How can one protein surface cover oily side chains and also satisfy the charges beside them? That is the problem posed by a largely helical site on an SCP2 domain-containing protein from Hyphomicrobiales, where leucines and a methionine lie among lysines, histidines and an aspartate. Our binder is a nanobody, numbered sequentially along its chain. All structures and outcomes here come from computation, and none from experiment.

Target: MTPSPDATDDAVTRAFAGLPALLDEAPRLVARGRLLDCDCLIGPMARPFHAAIRAGRIVELAPSPVLMRSWRFSYRATPQAWSAYWQAEPKPGWHDLLALTKRGEAVLEGDLHPFMAHLQYFKDLLALPRQHFAAAVS

Starting nanobody: EVQLVESGGGLVQPGGSLRLSCAASGGDVTFDLVGWFRQAPGKEREFVAAIIPDLGLTAYADSVKGRFTISADNSKNTAYLQMNSLKPEDTAVYYCAKWNSTTGFDWGQGTLVTVSS

Predicted starting complex, target first:
């Protein structure tokens, strides 16, 4: 059973909205980002969130529209790509942030220094919804 | 199992130039993301530059912007760091880092760059 595109978009948006709470429960991941201070856009392609990251914690997560907020980089992907990335065992090509970009399912833009320097942190951060996403849609 | 071998380090006067190379062999030699980090004596390792060759996207630490240029040649499985207008503060061991989607960064053994009068 394949949800409609709007239902998938809504589920992905809800998963991103819960991201700060998931991160608060992941102290090892927070510690990995201890040297990271960064404002960025992350989320669904059309409705990204503005995340303020300080010492590896999301101290503010603002939903779209993100007016008058500066950011260093943006990683946005289609809701279908996020759904695939959050499967318990993602298929090859859907399992990695750079693979999603290579497929044309994600767009990476801006000042990429924090993203590239902390790539393992962002891979793990953006994978956090995997724990609950499949249960939420079933 | 990929092996990264850095080369091109050496002694150079301030204002000089060096070109570092990082050759990948064995294992998966495809550069999805490749970069350079450096570590000066008594300091933490710091990011210098990285490139995503398929997309032509680069990033640089503020301290090297305008002086360093990263590039990659996929036909030779080699990444390069062109370092111009070198300063004594650039003295460090320079490490190549290749992103592996499963295990994270793979690292080379490093090449020493010394900038001194």
């Amino acid at each position: 059973m394949t949800p409609s595109p709007d239902a998938t978009d809504d589920a992905v948006t809800r998963a991103f909205a819960g991201l700060p709470a998931l991160l608060d429960e992941a102290p090892r991941l927070v510690a990995r980002g201890r040297l990271l201070d960064c404002d960025c856009l992350i989320g669904p392609m059309a409705r990204p969130f503005h995340a303020a990251i300080r010492a590896g914690r999301i101290v503010e997560l603002a939903p779209s529209p993100v007016l008058m907020r500066s950011w260093r980089f943006s990683y946005r992907a289609t809701p279908q790509a996020w759904s695939a990335y959050w499967q318990a065992e993602p298929k090859p090509g859907w399992h990695d942030l750079l693979a999603l970009t290579k497929r044309g399912e994600a767009v990476l833009e801006g000042d990429l220094h924090p993203f590239m320097a902390h790539l393992q942190y962002f891979k793990d951060l953006l994978a956090l919804p995997r724990q609950h996403f499949a249960a939420a849609v079933s | 199992e990929v092996q990264l071998v850095e080369s091109g380090g050496g002694l150079v006067q301030p204002g000089g130039s060096l070109r570092l190379s990082c050759a990948a062999s064995g294992g998966d030699v495809t550069f999805d993301l490749v970069g350079w980090f450096r570590q000066a004596p008594g300091k933490e390792r710091e990011f210098v530059a990285a490139i995503i060759p398929d997309l032509g996207l680069t990033a640089y630490a503020d301290s090297v912007k305008g002086r360093f240029t990263i590039s990659a040649d996929n036909s030779k499985n080699t990444a390069y760091l062109q370092m111009n207008s070198l300063k004594p503060e650039d003295t460090a061991v320079y490490y190549c880092a290749k992103w592996n989607s499963t295990t994270g960064f793979d690292w080379g053994q490093g090449t020493l760059v010394t900038v001194s009068s």

Each mutant is compared with the reference, the best design so far. Mutations are always in the binder.

## Threonine and histidine

What happens with L33T/L57H? Predicted binding is greatly reduced. In the reference, L33 in CDR1 rests on the target's L98 and M116, and L57 in CDR2 on its L112. The mutant has no reliable pose, perhaps because both replacements are more polar.

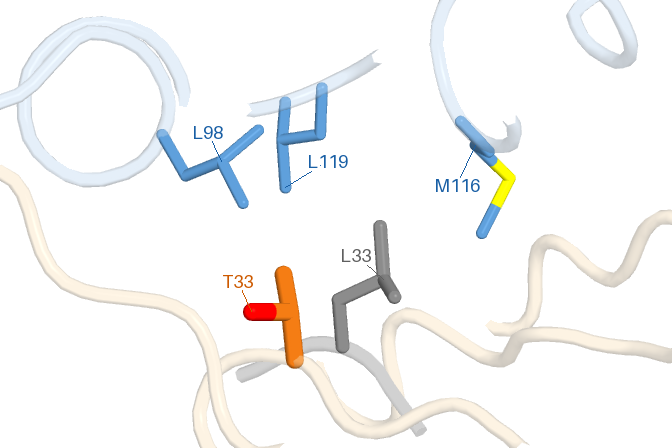
L33T near target L98, M116 and L119, with the old side chain gray, the new one orange and target residues blue. Dashes in these pictures mark polar contacts in a single prediction; the text follows the consensus of the predictions, so the two can differ.

## Two marginal contacts

Is there room for I51Y/G104I? The mutant is predicted to bind far worse. I51 only grazes the target's M116, and G104 in CDR3 its Q120. No dependable pose emerges, and such faint contacts cannot explain why.

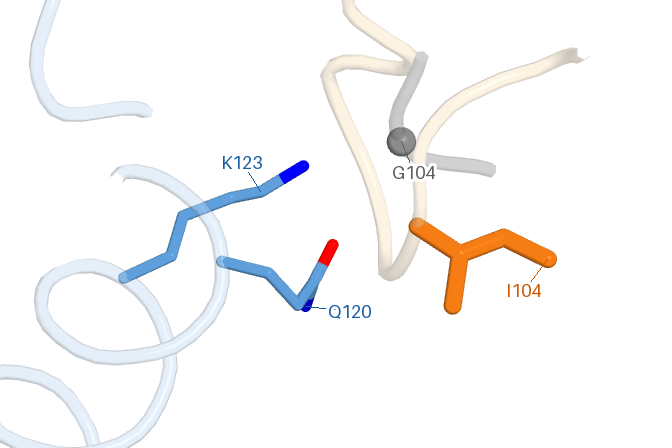
G104I near target Q120 and K123.

## Similar side chains

What about the conservative pair I51L/D54E? The modelled interface deteriorates sharply. D54 in CDR2 forms a salt bridge with the target's K102. Glutamate keeps the charge and leucine keeps isoleucine's size, yet the mutant cannot be placed confidently.

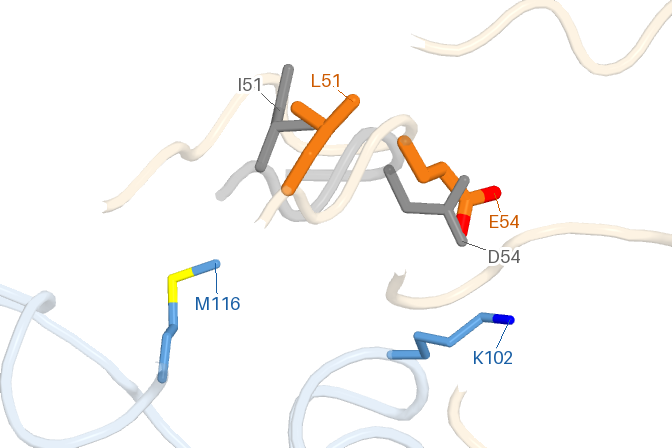
D54E and I51L near target K102 and M116.

## Proline and tyrosine

How does L33P/L55Y fare? Predicted binding falls steeply. L33 covers the target's L98 and M116, and L55 in CDR2 lies against its T101. Proline restricts the backbone and tyrosine adds bulk, but with no trustworthy pose, neither can be singled out.

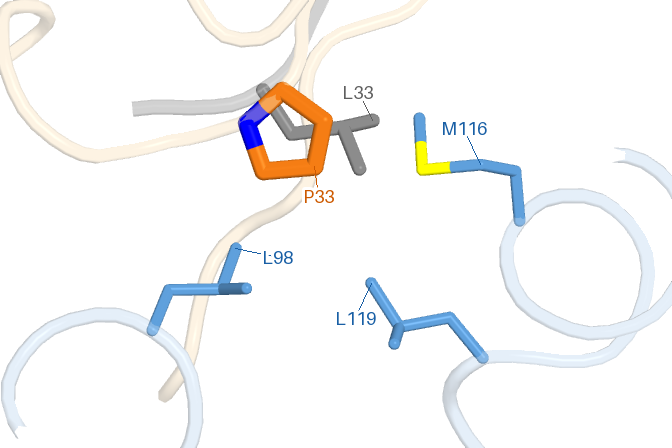
L33P near target L98, M116 and L119.

## Moving a charge

What does D54H/S101E do? Predicted binding is improved, and this becomes the reference. H54 gives up the salt bridge to the target's K102, instead packing against it and hydrogen bonding to target T101.

In CDR3, E101 keeps serine's hydrogen bonds to target H95 and, through the backbone, K123, and its longer, acidic side chain now pairs with K102. The gains apparently outweigh its proximity to the like-charged target D96, though the two mutations share the credit.

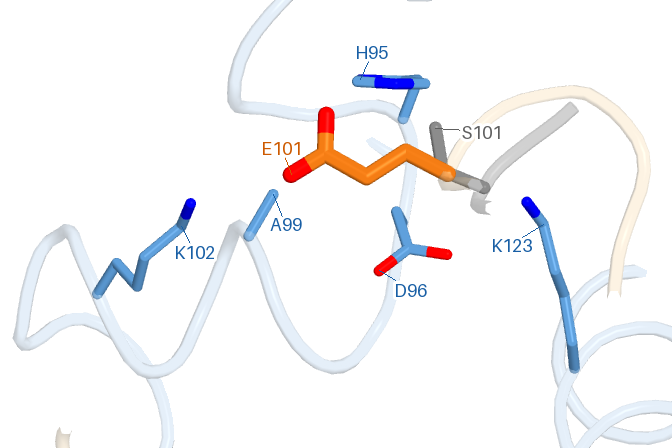
S101E near target H95, D96, K102 and K123.

## Methionine in CDR1

With E101 in place, what follows from D32M? The mutant is predicted to bind much worse, with no credible pose. D32 also forms a salt bridge with the target's K102, which neutral methionine cannot do. This lone mutation suggests that the aspartate matters.

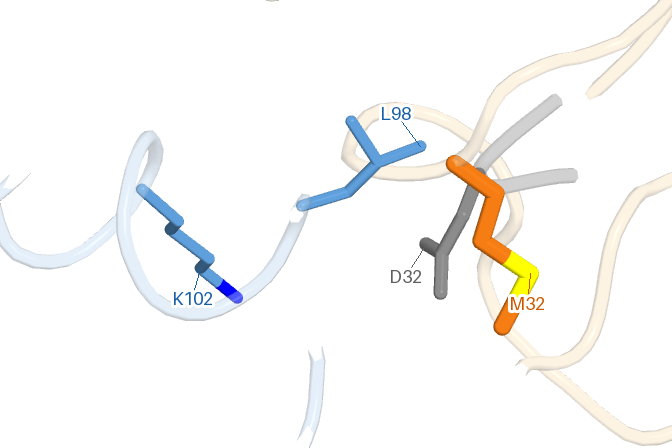
D32M near target L98 and K102.

## One methyl group

Can T58S make a difference? The modelled interface improves, and S58 is carried forward. Both threonine and serine at this CDR2 position only brush the target's M116, while the binder's A59 stops packing against it. These contacts do not explain the gain.

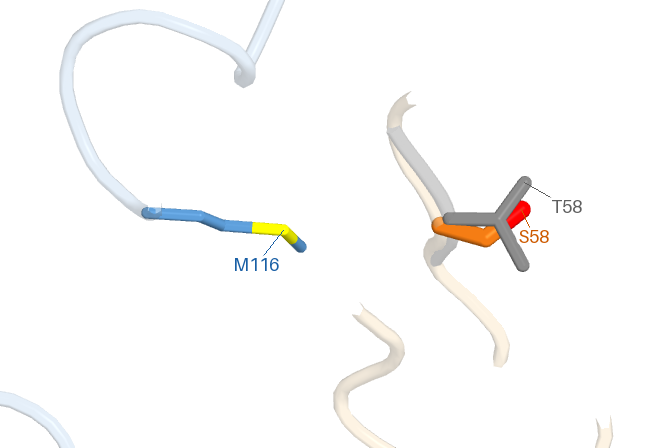
T58S near target M116.

## Tyrosine and lysine

What comes of L55Y/G104K? Predicted binding is heavily reduced, and the pose is uncertain. In the reference, L55 sits against the target's T101 and L108, and G104 skims its Q120. Tyrosine might crowd the first spot, or lysine might be repelled by target K123.

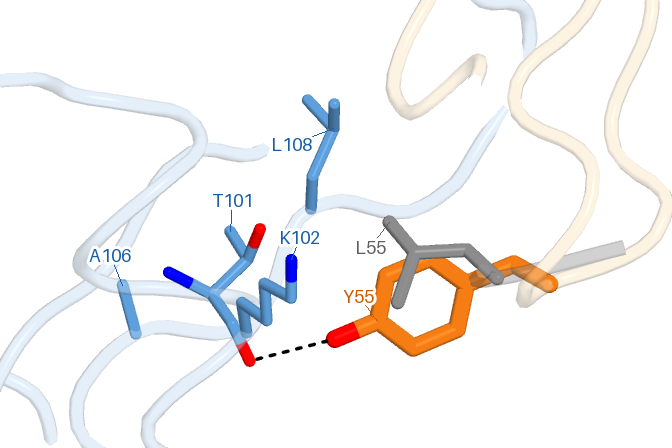
L55Y near target T101, K102 and L108.

## The length of an acid

How does L33P/E101D compare? The modelled interface deteriorates badly. P33 still touches the target's L98 and M116. D101 keeps the hydrogen bond to target H95 but loses the K102 salt bridge and the backbone bond to K123. Aspartate may be too short, although proline could also be responsible.

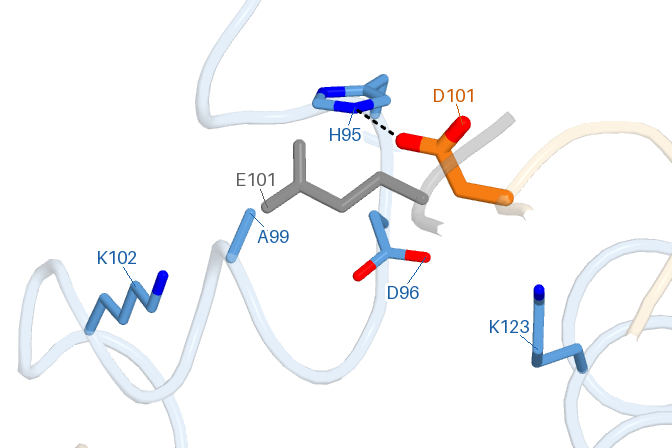
E101D near target H95, D96, K102 and K123.

## Two tyrosines in CDR3

What is the effect of T103Y/F105Y? The mutant is predicted to bind far worse. Y105 keeps phenylalanine's contact with the target's L119 and hydrogen bonds to its M116 backbone. Where T103 hardly met the target, Y103 makes a backbone bond to K123, as does the binder's N100.

However, the binder's W99 leaves target Q120, and its E101 loses K102. Extra hydrogen bonds seemingly fail to pay for that rearrangement.

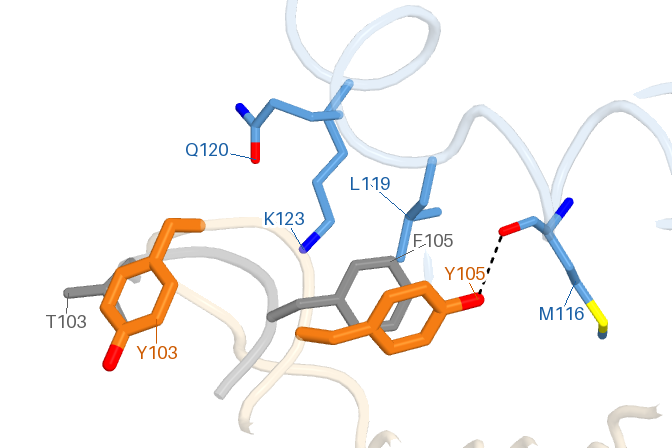
F105Y and T103Y near target M116, L119, Q120 and K123.

## Position 32 with S58

Does D32M behave differently on the current reference? Predicted binding is again greatly reduced. This time there is a pose, in which M32 abandons the target's K102 and scarcely reaches its L98. The binder's E101 loses its bridge too, suggesting that D32 helps hold this charge cluster together.

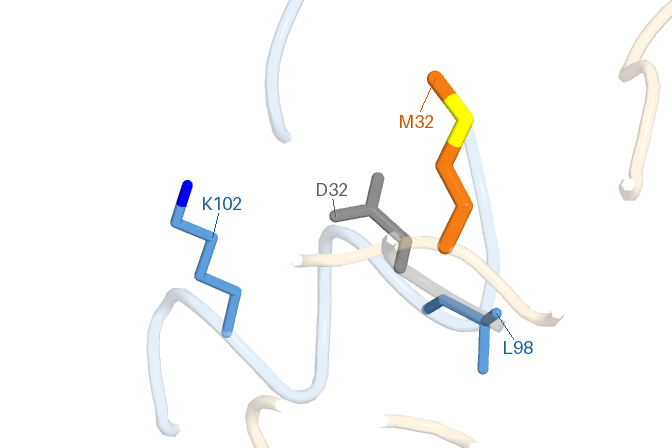
D32M near target L98 and K102.

## Tryptophan and lysine

What about L33W/L57K? Predicted binding is essentially unchanged, so the reference stays. W33 keeps the target's M116 and trades L98 for L119, while K57 lies on its L112 as leucine did. The binder's W99 loses target L98 and its E101 loses the salt bridge, so the new packing may just offset the losses.

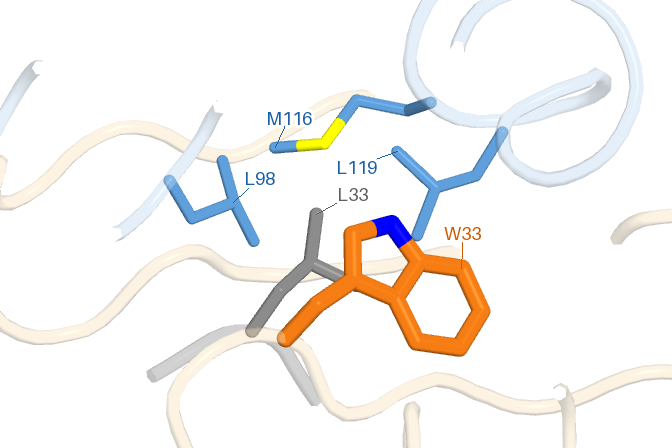
L33W near target L98, M116 and L119.

## Replacing two rings

How does the interface respond to H54Q/W99L? In the model it deteriorates severely, leaving no reliable pose. H54 engages the target's T101 and K102. W99 in CDR3 hydrogen bonds to target D96 and spreads across L98, L119, Q120 and K123. Leucine has neither that breadth nor a side-chain donor, a plausible cause.

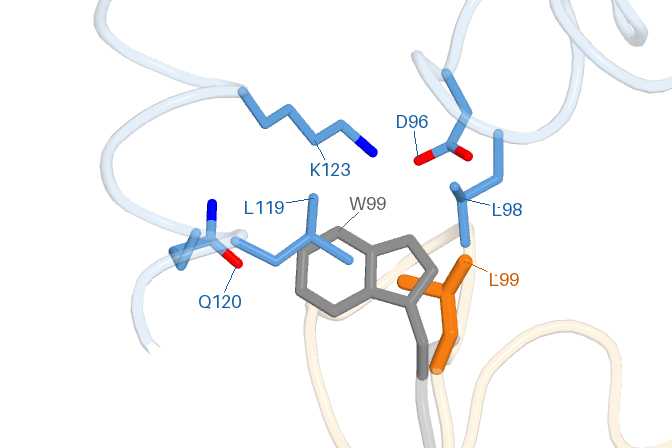
W99L, laid onto the earlier design's pose, near target D96, L98, L119, Q120 and K123.

## Aromatics in CDR2

Where does I51Y/I52F lead? Predicted binding is sharply reduced. Y51 makes no consistent contact, while F52 extends isoleucine's contact with the target's M116 to L108 and L112. The binder's L55 loses target T101 and L108, so the ring may displace its neighbour. A new salt bridge from binder K65 to target D111 does not rescue the mutant.

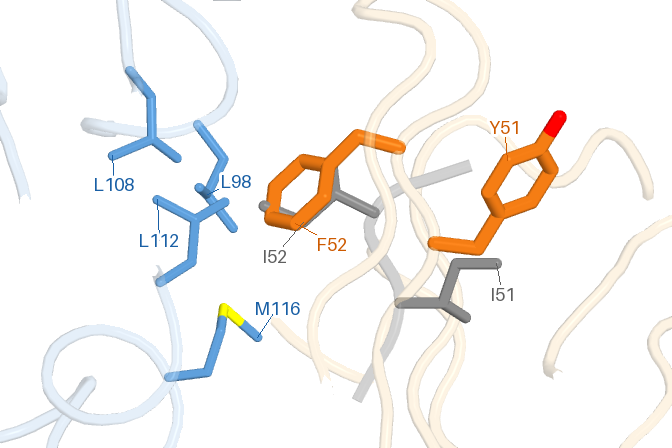
I52F and I51Y near target L98, L108, L112 and M116.

## Phenylalanine and aspartate

What does L33F/H54D bring? The mutant is predicted to bind much worse. F33 adds the target's L119 to leucine's contacts, but the binder's W99 loses target L98. D54 regains its bridge to target K102 and forfeits histidine's bond to T101. Another acid beside that lysine may offer little, though F33 could equally be the cause.

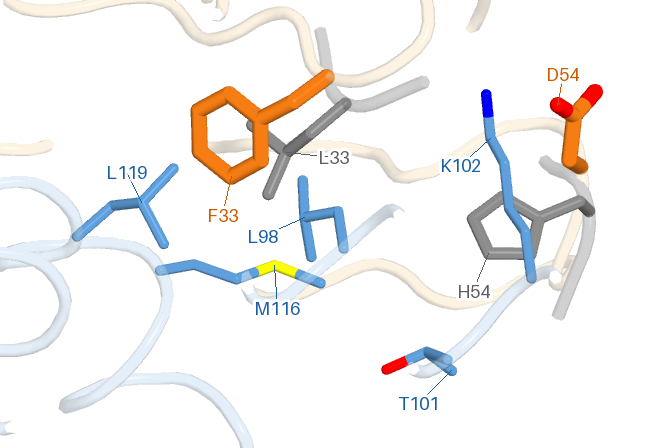
L33F and H54D near target L98, T101, K102, M116 and L119.

## Two smaller side chains

What results from S58G/W99L? The modelled interface deteriorates greatly. G58 loses serine's faint touch on the target's M116. L99 keeps only target L98, giving up tryptophan's bond to D96 and its wider packing. That looks like the larger loss, although W99L is never tested alone.

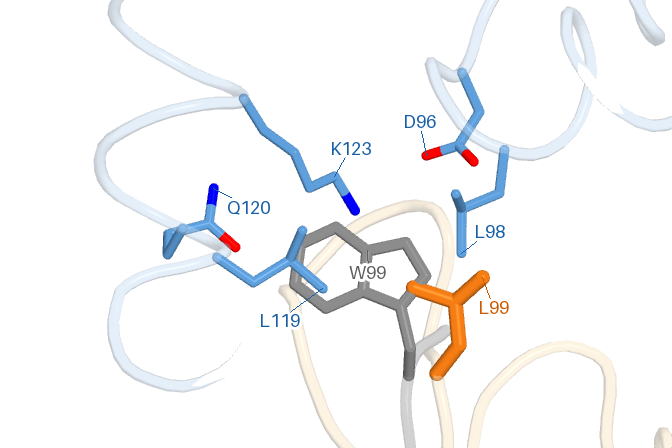
W99L near target D96, L98, L119, Q120 and K123.

## Tyrosine and valine

How does D32Y/T102V perform? Predicted binding drops a long way. Y32 packs against the target's K102 but cannot form a salt bridge, and V102, like threonine, only grazes its K123. The binder's E101 loses its links to both lysines. As with methionine, removing the charge at position 32 is the likely problem.

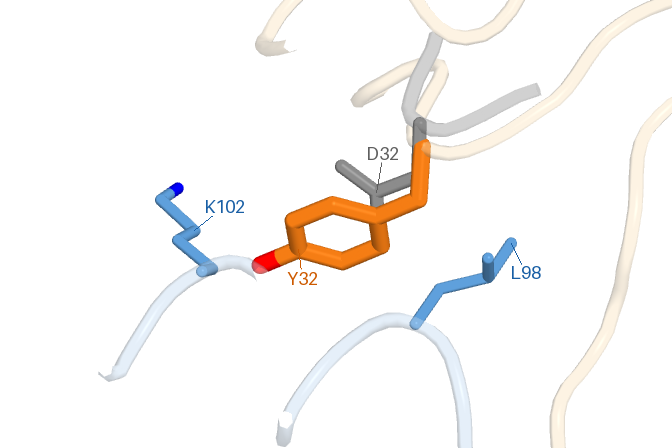
D32Y near target L98 and K102.

## Methionine and arginine

What happens with L33M/L57R? Predicted binding is improved, and both mutations are kept. Flexible M33 holds the target's M116 and exchanges L98 for L119, without taking that contact from the binder's W99. R57 retains leucine's packing on target L112 and adds a hydrogen bond to the G110 backbone. The binder's L55 and A59 lose some packing, and either mutation could supply the gain.

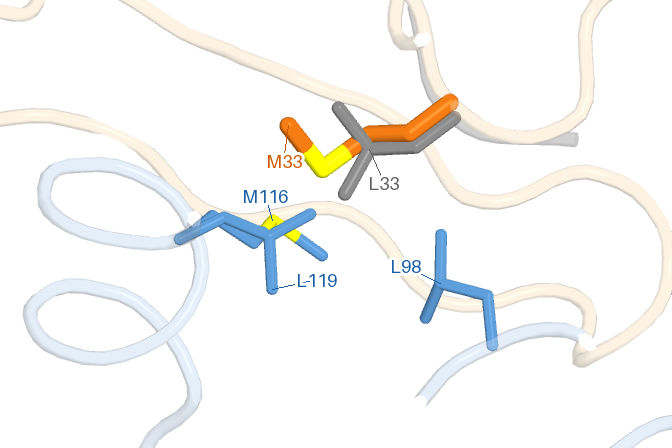
L33M near target L98, M116 and L119.

## What the target asks for

The best design overall carries L33M/D54H/L57R/T58S/S101E. It has a confidently modelled interface and is predicted to bind far better than the start.

Final nanobody: EVQLVESGGGLVQPGGSLRLSCAASGGDVTFDMVGWFRQAPGKEREFVAAIIPHLGRSAYADSVKGRFTISADNSKNTAYLQMNSLKPEDTAVYYCAKWNETTGFDWGQGTLVTVSS

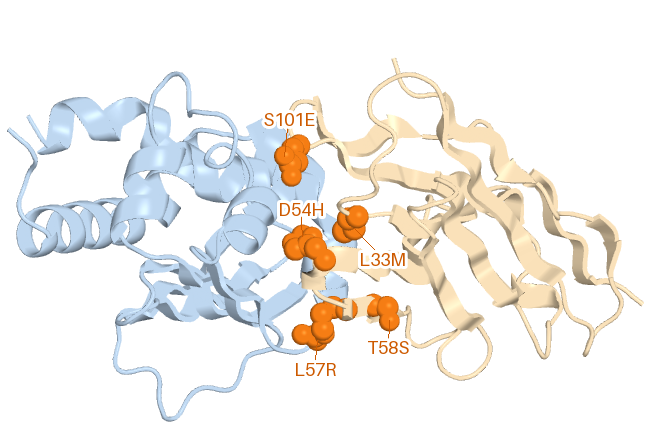
The final complex, with the target pale blue, the binder pale orange and side chains that differ from the start as orange spheres.

The predictions favor nonpolar cover for the target's M116 and L119, supplied by the binder's M33, F47, A50, I52 and F105. Beside these, they favor tryptophan at binder position 99, broad enough to span several residues while donating a hydrogen bond to target D96.

Around the target's K102, the preferred set is aspartate at binder position 32, glutamate at 101 and histidine at 54, which also bonds to target T101. Leucine at binder position 55 covers target L108, and arginine at 57 combines packing on L112 with a polar tip for the G110 backbone. Serine is favored at 58, for reasons that remain unclear.

The clearest thing to avoid is losing the binder's acid at 32. The predictions also disfavor mutants with leucine at 99, proline at 33, tyrosine at 51 or 55, or a large residue at 104, though each of these is seen only alongside another mutation.